# Designing a minibinder for a Halopelagius DUF7344 protein

The target is a DUF7344 domain-containing protein from Halopelagius, possibly just one domain of it. The site is mostly helical and mixes hydrophobic and charged side chains.

Target sequence: MTTCGGDSPESEGPPLALDTVLEILSHHHRRDLFRLFREESTKVVDFERCVSHLVERERERTGQIPGPDHLRITLHHVHLPKLSHAGLVTYDESAETLRYHRDEGIEEWLGLIESEGDGE

Starting binder, 93 residues: SKIEELKELINELIELFKERFGDKNPEKYEDFEYKLERYERKFEENPDDKEGIREIVKQVIAFVLKIMDGLEDFDEIGDELVEIFKKLIRIVQ

Folding the sequences together gives this model.
Amino acid sequence: MTTCGGDSPESEGPPLALDTVLEILSHHHRRDLFRLFREESTKVVDFERCVSHLVERERERTGQIPGPDHLRITLHHVHLPKLSHAGLVTYDESAETLRYHRDEGIEEWLGLIESEGDGE
Amino acid sequence: SKIEELKELINELIELFKERFGDKNPEKYEDFEYKLERYERKFEENPDDKEGIREIVKQVIAFVLKIMDGLEDFDEIGDELVEIFKKLIRIVQ
């Protein structure tokens, strides 16, 4: 039982239910995090890199620079627990890094979202 | 019918956004309403095309989520939106 969690099928775990995918993607900060994971060449991203990305995306969205401490708090207490519970992210407290576990539903829906605004 | 159920759900989306944006950003709300009403008409154009209708539902959901990129996350409507999305998906599965 305990050995299954450490094994090879990083991208081959059971797919998330569609309801869960849509709930995860309903918050713009979580969408921004998945966009970051797609841009990065590695599956592991520093927590502070995630914070900096969210700050940059909010600045682009609103024209204001949000306080990064607020984003650290919501990332730690709202988003990481949700993403971890869904099996999408593992947070390493000692390294302060996030590992992204790719899900086909997340990637498909994020792709659909990105393409809708461009054609109209 | 399935088409009428889909149209009712689209109208729920329109009303939800009217409550949130109708006064604050009427131009964005009017554009949102116009685009969703266009999707409603598309459902009627080929009512027997199950794959086409499923694709339109995906486009509706993606469009709504894209609009949310330009907004602060609002806990009070996020859950309502997800519930409407789930209903749309169930109809076309």

Every structure and outcome here comes from a prediction model, so effects on binding are informed guesses, not measurements. Each mutant changes the binder and is compared with the running best, initially the starting design.

## Helix 3 and its surroundings

In Q59K/D69W, Q59 originally rests against target E116, while D69 forms salt bridges with target R31 and R35 and a backbone hydrogen bond with target R61. This mutant probably binds worse, by prediction. W69 lies against target R31, R35 and L110 but cannot pair with their arginine charges, a likely cost, and K59 only grazes target E116.

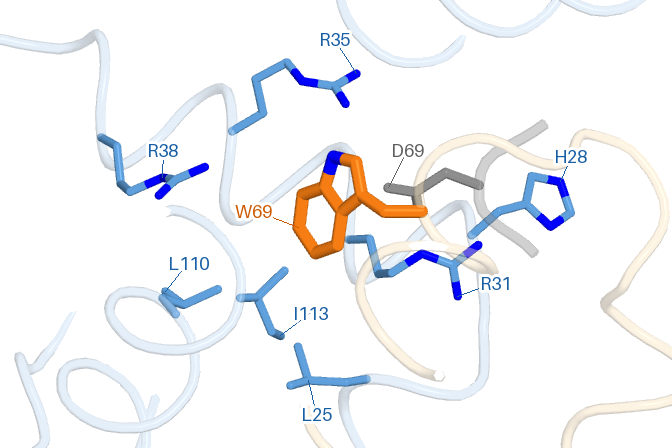
D69W near target R31, R35 and L110, with the old side chain gray, the new one orange and target residues blue. Dashes in these pictures mark polar contacts in a single prediction; a bond that most other predictions lack is treated as absent in the text.

L65R/K66S/L71F/D73Q replaces L65 and K66, which both contact target I113, plus two loop residues with little contact. L65 also makes a backbone hydrogen bond with target R31. Here the predicted binding is far worse. No reliable complex emerges; arginine at 65 may clash electrostatically with target R31.

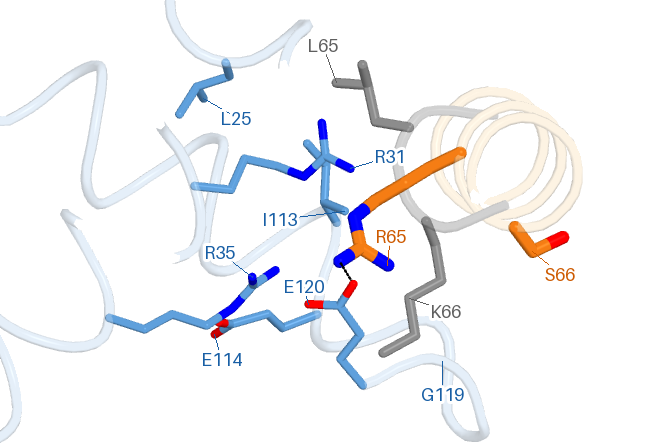
L65R and K66S near target L25, R31 and I113.

In Q59M/F63L/M68R/I89N, Q59 starts against target E116 and I89 against target L18, while F63 and M68 only skim the surface. Predicted engagement wanes sharply. The model cannot place the binder with confidence. Polar asparagine plausibly suits the leucine poorly, though any of the changes could contribute.

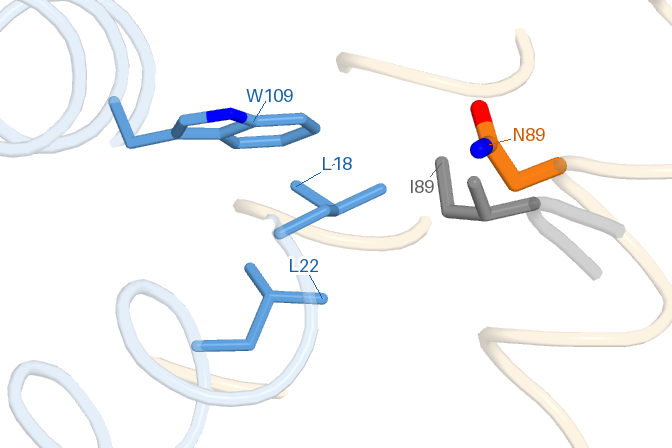
I89N near target L18, L22 and W109.

K35E/L71T alters K35 in helix 2, which has no stable partner, and loop residue L71, which brushes target H28 and R61. Once these changes are made, the modelled interaction is undermined. Neither new residue holds a contact, and the contacts do little to explain the loss.

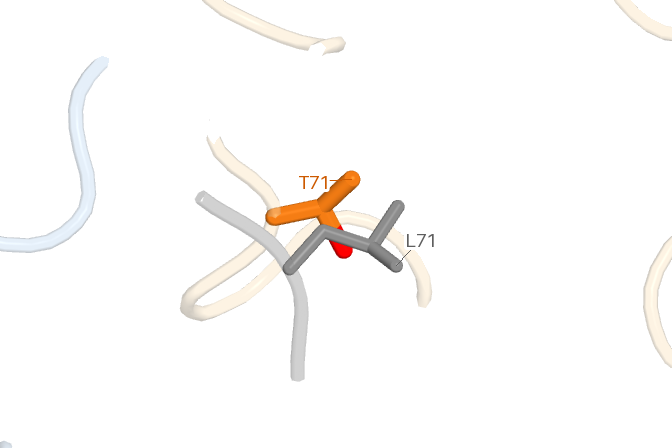
L71T, with no target residue close enough to draw.

## Helix 4 and the ends of the binding face

G70K/I89M changes G70, at the fringe of target R61, and I89, which sits against target L18. Its predicted binding far outperforms the running best, and both changes are carried forward. M89 touches target W109 as well as L18, and binder K86 gains a salt bridge with target E23. Flexible methionine probably fills the hydrophobic patch better, although K70, still marginal to the interface, may also contribute.

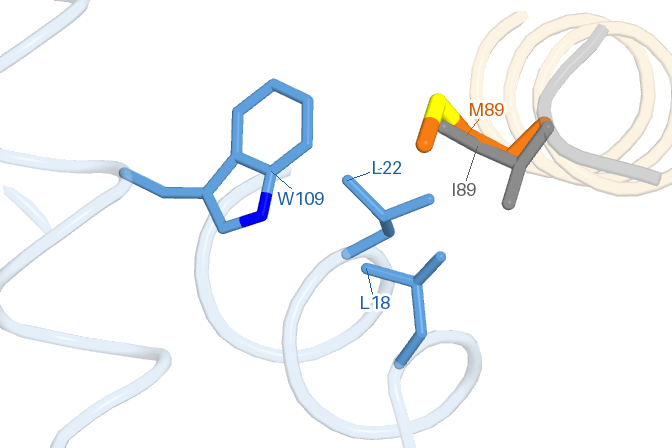
I89M near target L18, L22 and W109.

Y39K/L65K/K66E/R90E replaces Y39, hydrogen-bonded to target E116, along with L65 and K66 beside target I113, and R90, now salt-bridged to target D19. The changes are predicted to hurt binding badly. No dependable pose results. Lysine near target R31 and glutamate near target D19 would both bring like charges together.

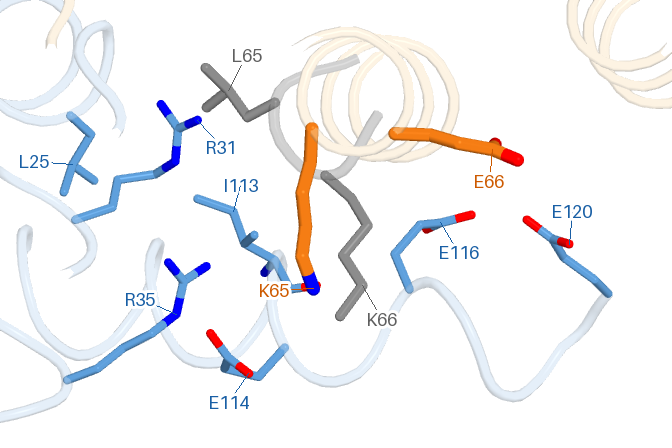
L65K and K66E, overlaid on the earlier design's pose, near target R31, I113 and E116.

## The loop between helices 3 and 4

E72Q/D75L alters loop residues that lightly touch target T62 and H27, respectively. The mutant is expected to bind far worse. L75 settles against target H27, but the binder's Y39 loses target E116 and its K86 loses target E23. These distant losses suggest that the whole binder shifts.

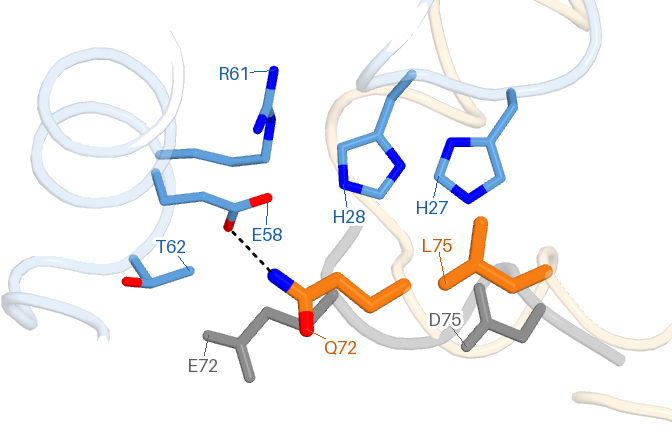
E72Q and D75L near target H27, H28, R61 and T62.

D75H/R90Y replaces D75, near target H27, and R90, the partner of target D19. The prediction here is much weaker binding. H75 hydrogen-bonds to target H27 and leans on H28, but Y90 finds no partner, and binder Y39 and M89 lose target E116 and W109, respectively. The local gain apparently cannot repay these losses.

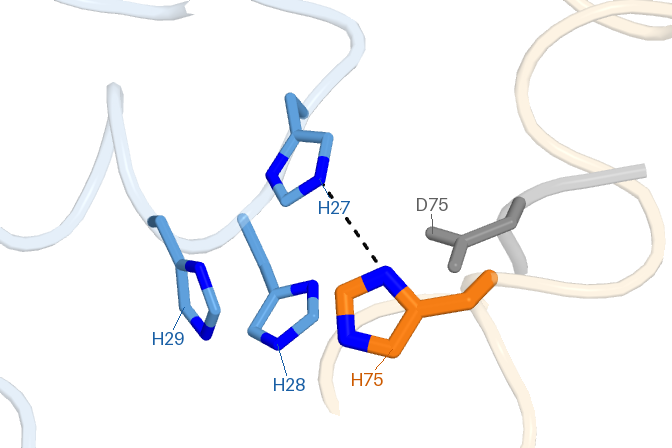
D75H near target H27, H28 and H29.

K70Q/E72K changes residues that graze target R61 and T62, respectively. Predicted engagement persists about unchanged, and the running best stays. K72 rests on target T62, while Q70 remains peripheral. Lysine at 70 therefore seems dispensable, unless the two changes offset each other.

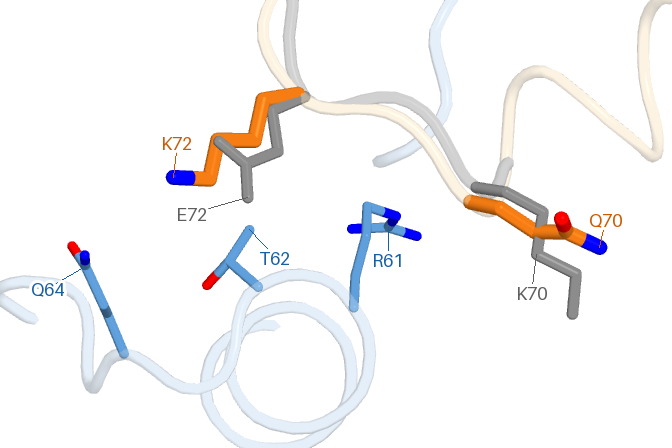
K70Q and E72K near target R61, T62 and Q64.

D69E/E72Q/F74M/R90A replaces D69 and R90, both in salt bridges, plus E72 and F74, which have little or no contact. With these changes, the modelled interaction is severely undermined. E69 still pairs with target R31 and R35 but loses the backbone bond to target R61, and A90 cannot pair with target D19. Binder Y39 and K86 also lose their polar bonds, so keeping the charge at 69 is evidently not enough.

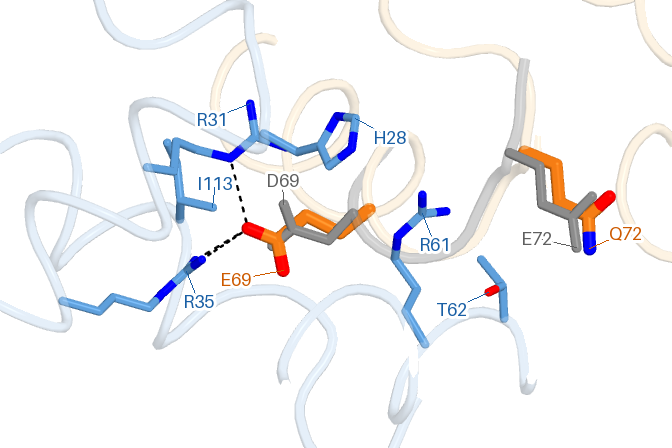
D69E and E72Q near target R31, R35, R61 and T62.

## Along helix 3 and its flanks

M68I/R90K changes M68, which brushes target R31, and R90, paired with target D19. Its predicted binding falls far below the running best. I68 remains marginal, K90 holds no contact, and binder K86 switches from target E23 to D19. Arginine's longer, forked side chain may be what lets helix 4 engage both acids.

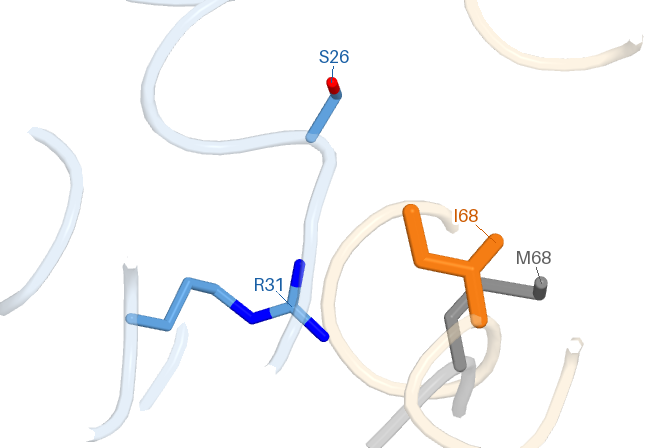
M68I near target S26 and R31.

K66F/M68R replaces K66, against target I113, and M68, near target R31. The pair is predicted to hurt binding greatly. F66 contacts target E116 and G117 instead, R68 has no stable partner, and binder K86 loses target E23. A bulky ring or an added positive charge could displace the helix.

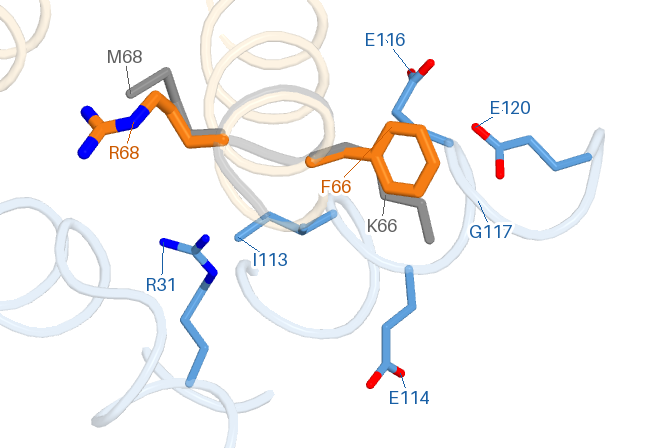
K66F and M68R near target R31, I113, E116 and G117.

F63E/L71A replaces F63, now lying against target E116, and L71, at the edge of target R61. This mutant probably binds far worse, according to the model. A71 stays peripheral, E63 makes no lasting contact, and binder Y39 loses its bond to target E116. Repulsion between the glutamates is a plausible cause.

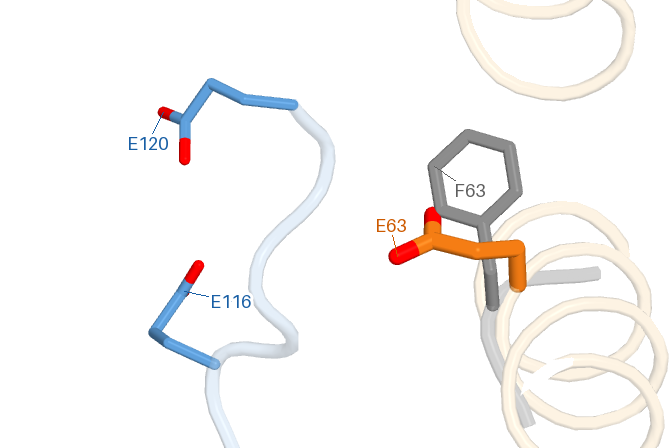
F63E near target E116 and E120.

A62L/M68D alters A62, nestled against target L112 and I113, and M68, near target R31. The expected result is much poorer binding. The model finds no convincing arrangement. Leucine may be too large where the helices approach closely, though D68 could also be responsible.

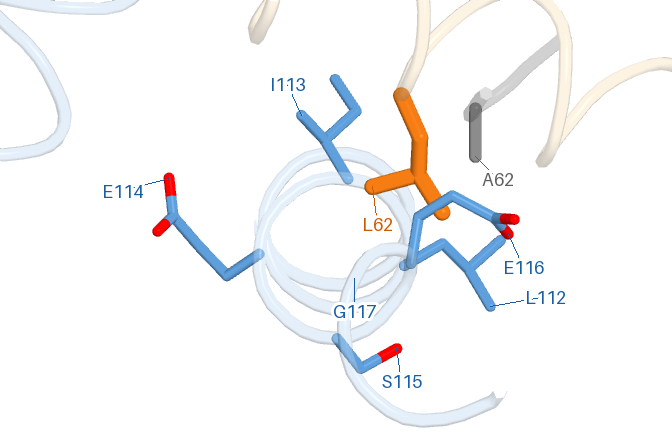
A62L, overlaid on the earlier design's pose, near target L112, I113 and E116.

I61L/E72T/D75A/V82Y changes I61, against target W109, and V82, against target E23, plus two lightly engaged loop residues. Predicted engagement drops steeply. The binder's placement becomes uncertain; tyrosine may crowd position 82, but the cause cannot be isolated.

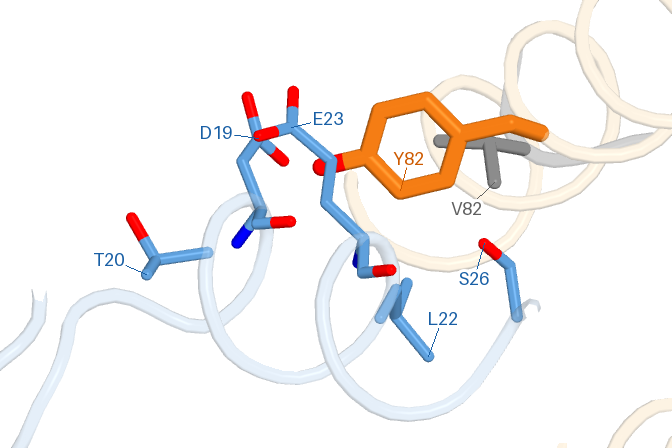
V82Y, overlaid on the earlier design's pose, near target L22, E23 and S26.

In K58M/Q59K/K66A/E72P, K58 initially pairs with target E108 and lies across target W109 and L112. K66 contacts target I113, while Q59 and E72 graze target E116 and T62. Once these changes are made, the predicted interaction is strengthened, and all four are carried forward. M58 keeps the hydrophobic contacts without the salt bridge, K59 rests on target E116, A66 touches only lightly, and P72 has no stable partner. Methionine may suit the greasy patch and proline may stiffen the loop. Q59K also appeared in a weaker mutant, so its own contribution is unclear.

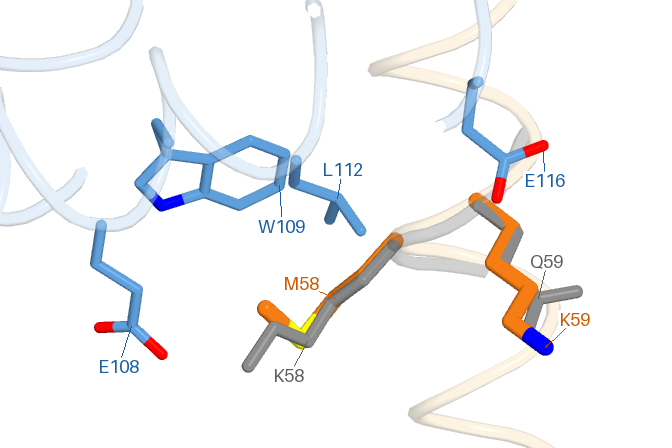
K58M and Q59K near target E108, W109, L112 and E116.

L65Y/G78P replaces L65, against target I113, and loop residue G78, which skims target S26. Its predicted binding outperforms the running best, and both changes are kept. Y65 contacts target L22, L25, R31 and I113 and hydrogen-bonds to the backbone of L22. Binder K35 gains a salt bridge with target E116, and binder L71 and P72 engage target R61 and T62. The ring probably fills space that leucine leaves open, though P78, without a stable contact, may help by shaping the loop.

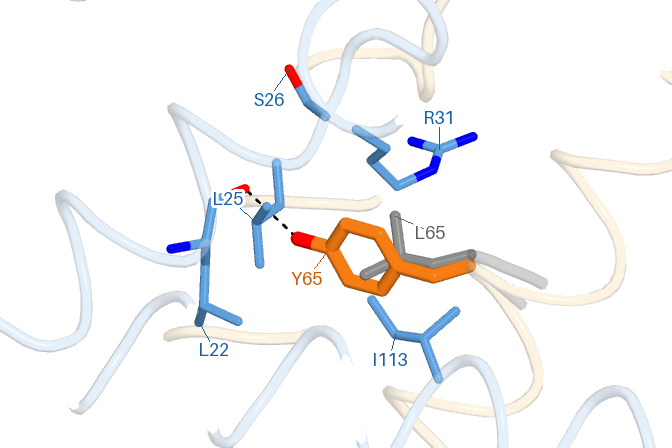
L65Y near target L22, L25, R31 and I113.

## The whole interface

The best design overall carries K58M/Q59K/L65Y/K66A/G70K/E72P/G78P/I89M. It is predicted to bind far better than the start, with a confidently modelled interface.

Final sequence: SKIEELKELINELIELFKERFGDKNPEKYEDFEYKLERYERKFEENPDDKEGIREIVMKVIAFVYAIMDKLPDFDEIPDELVEIFKKLMRIVQ

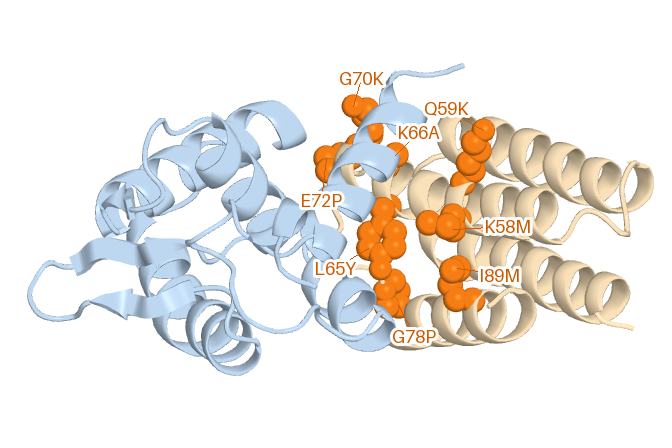
The final complex, with the target pale blue, the binder pale orange and changed side chains as orange spheres.

Because the changes come in groups, preferences at single positions remain inferences. The predictions favor hydrophobic cover for target L18, L22, L25, W109, L112 and I113, supplied by binder M58, I61, V82 and M89, a small A62, and an aromatic Y65 whose hydroxyl can reach the target backbone.

Around this core they favor complementary polar groups: binder D69 for target R31 and R35, binder R90 and K86 for target D19 and E23, and binder K35 and Y39 for target E116. In the best design's loop, binder D75 and E76 pair with target R61 and R30, while binder I77 bonds to the backbone of target S26.

The predictions disfavor mutants with positive charge at binder position 65, bulk at 62, 66 or 82, an acid at 63, or replacements for M68, D69 or R90, even conservative ones. A new contact is not expected to help if it costs established ones elsewhere.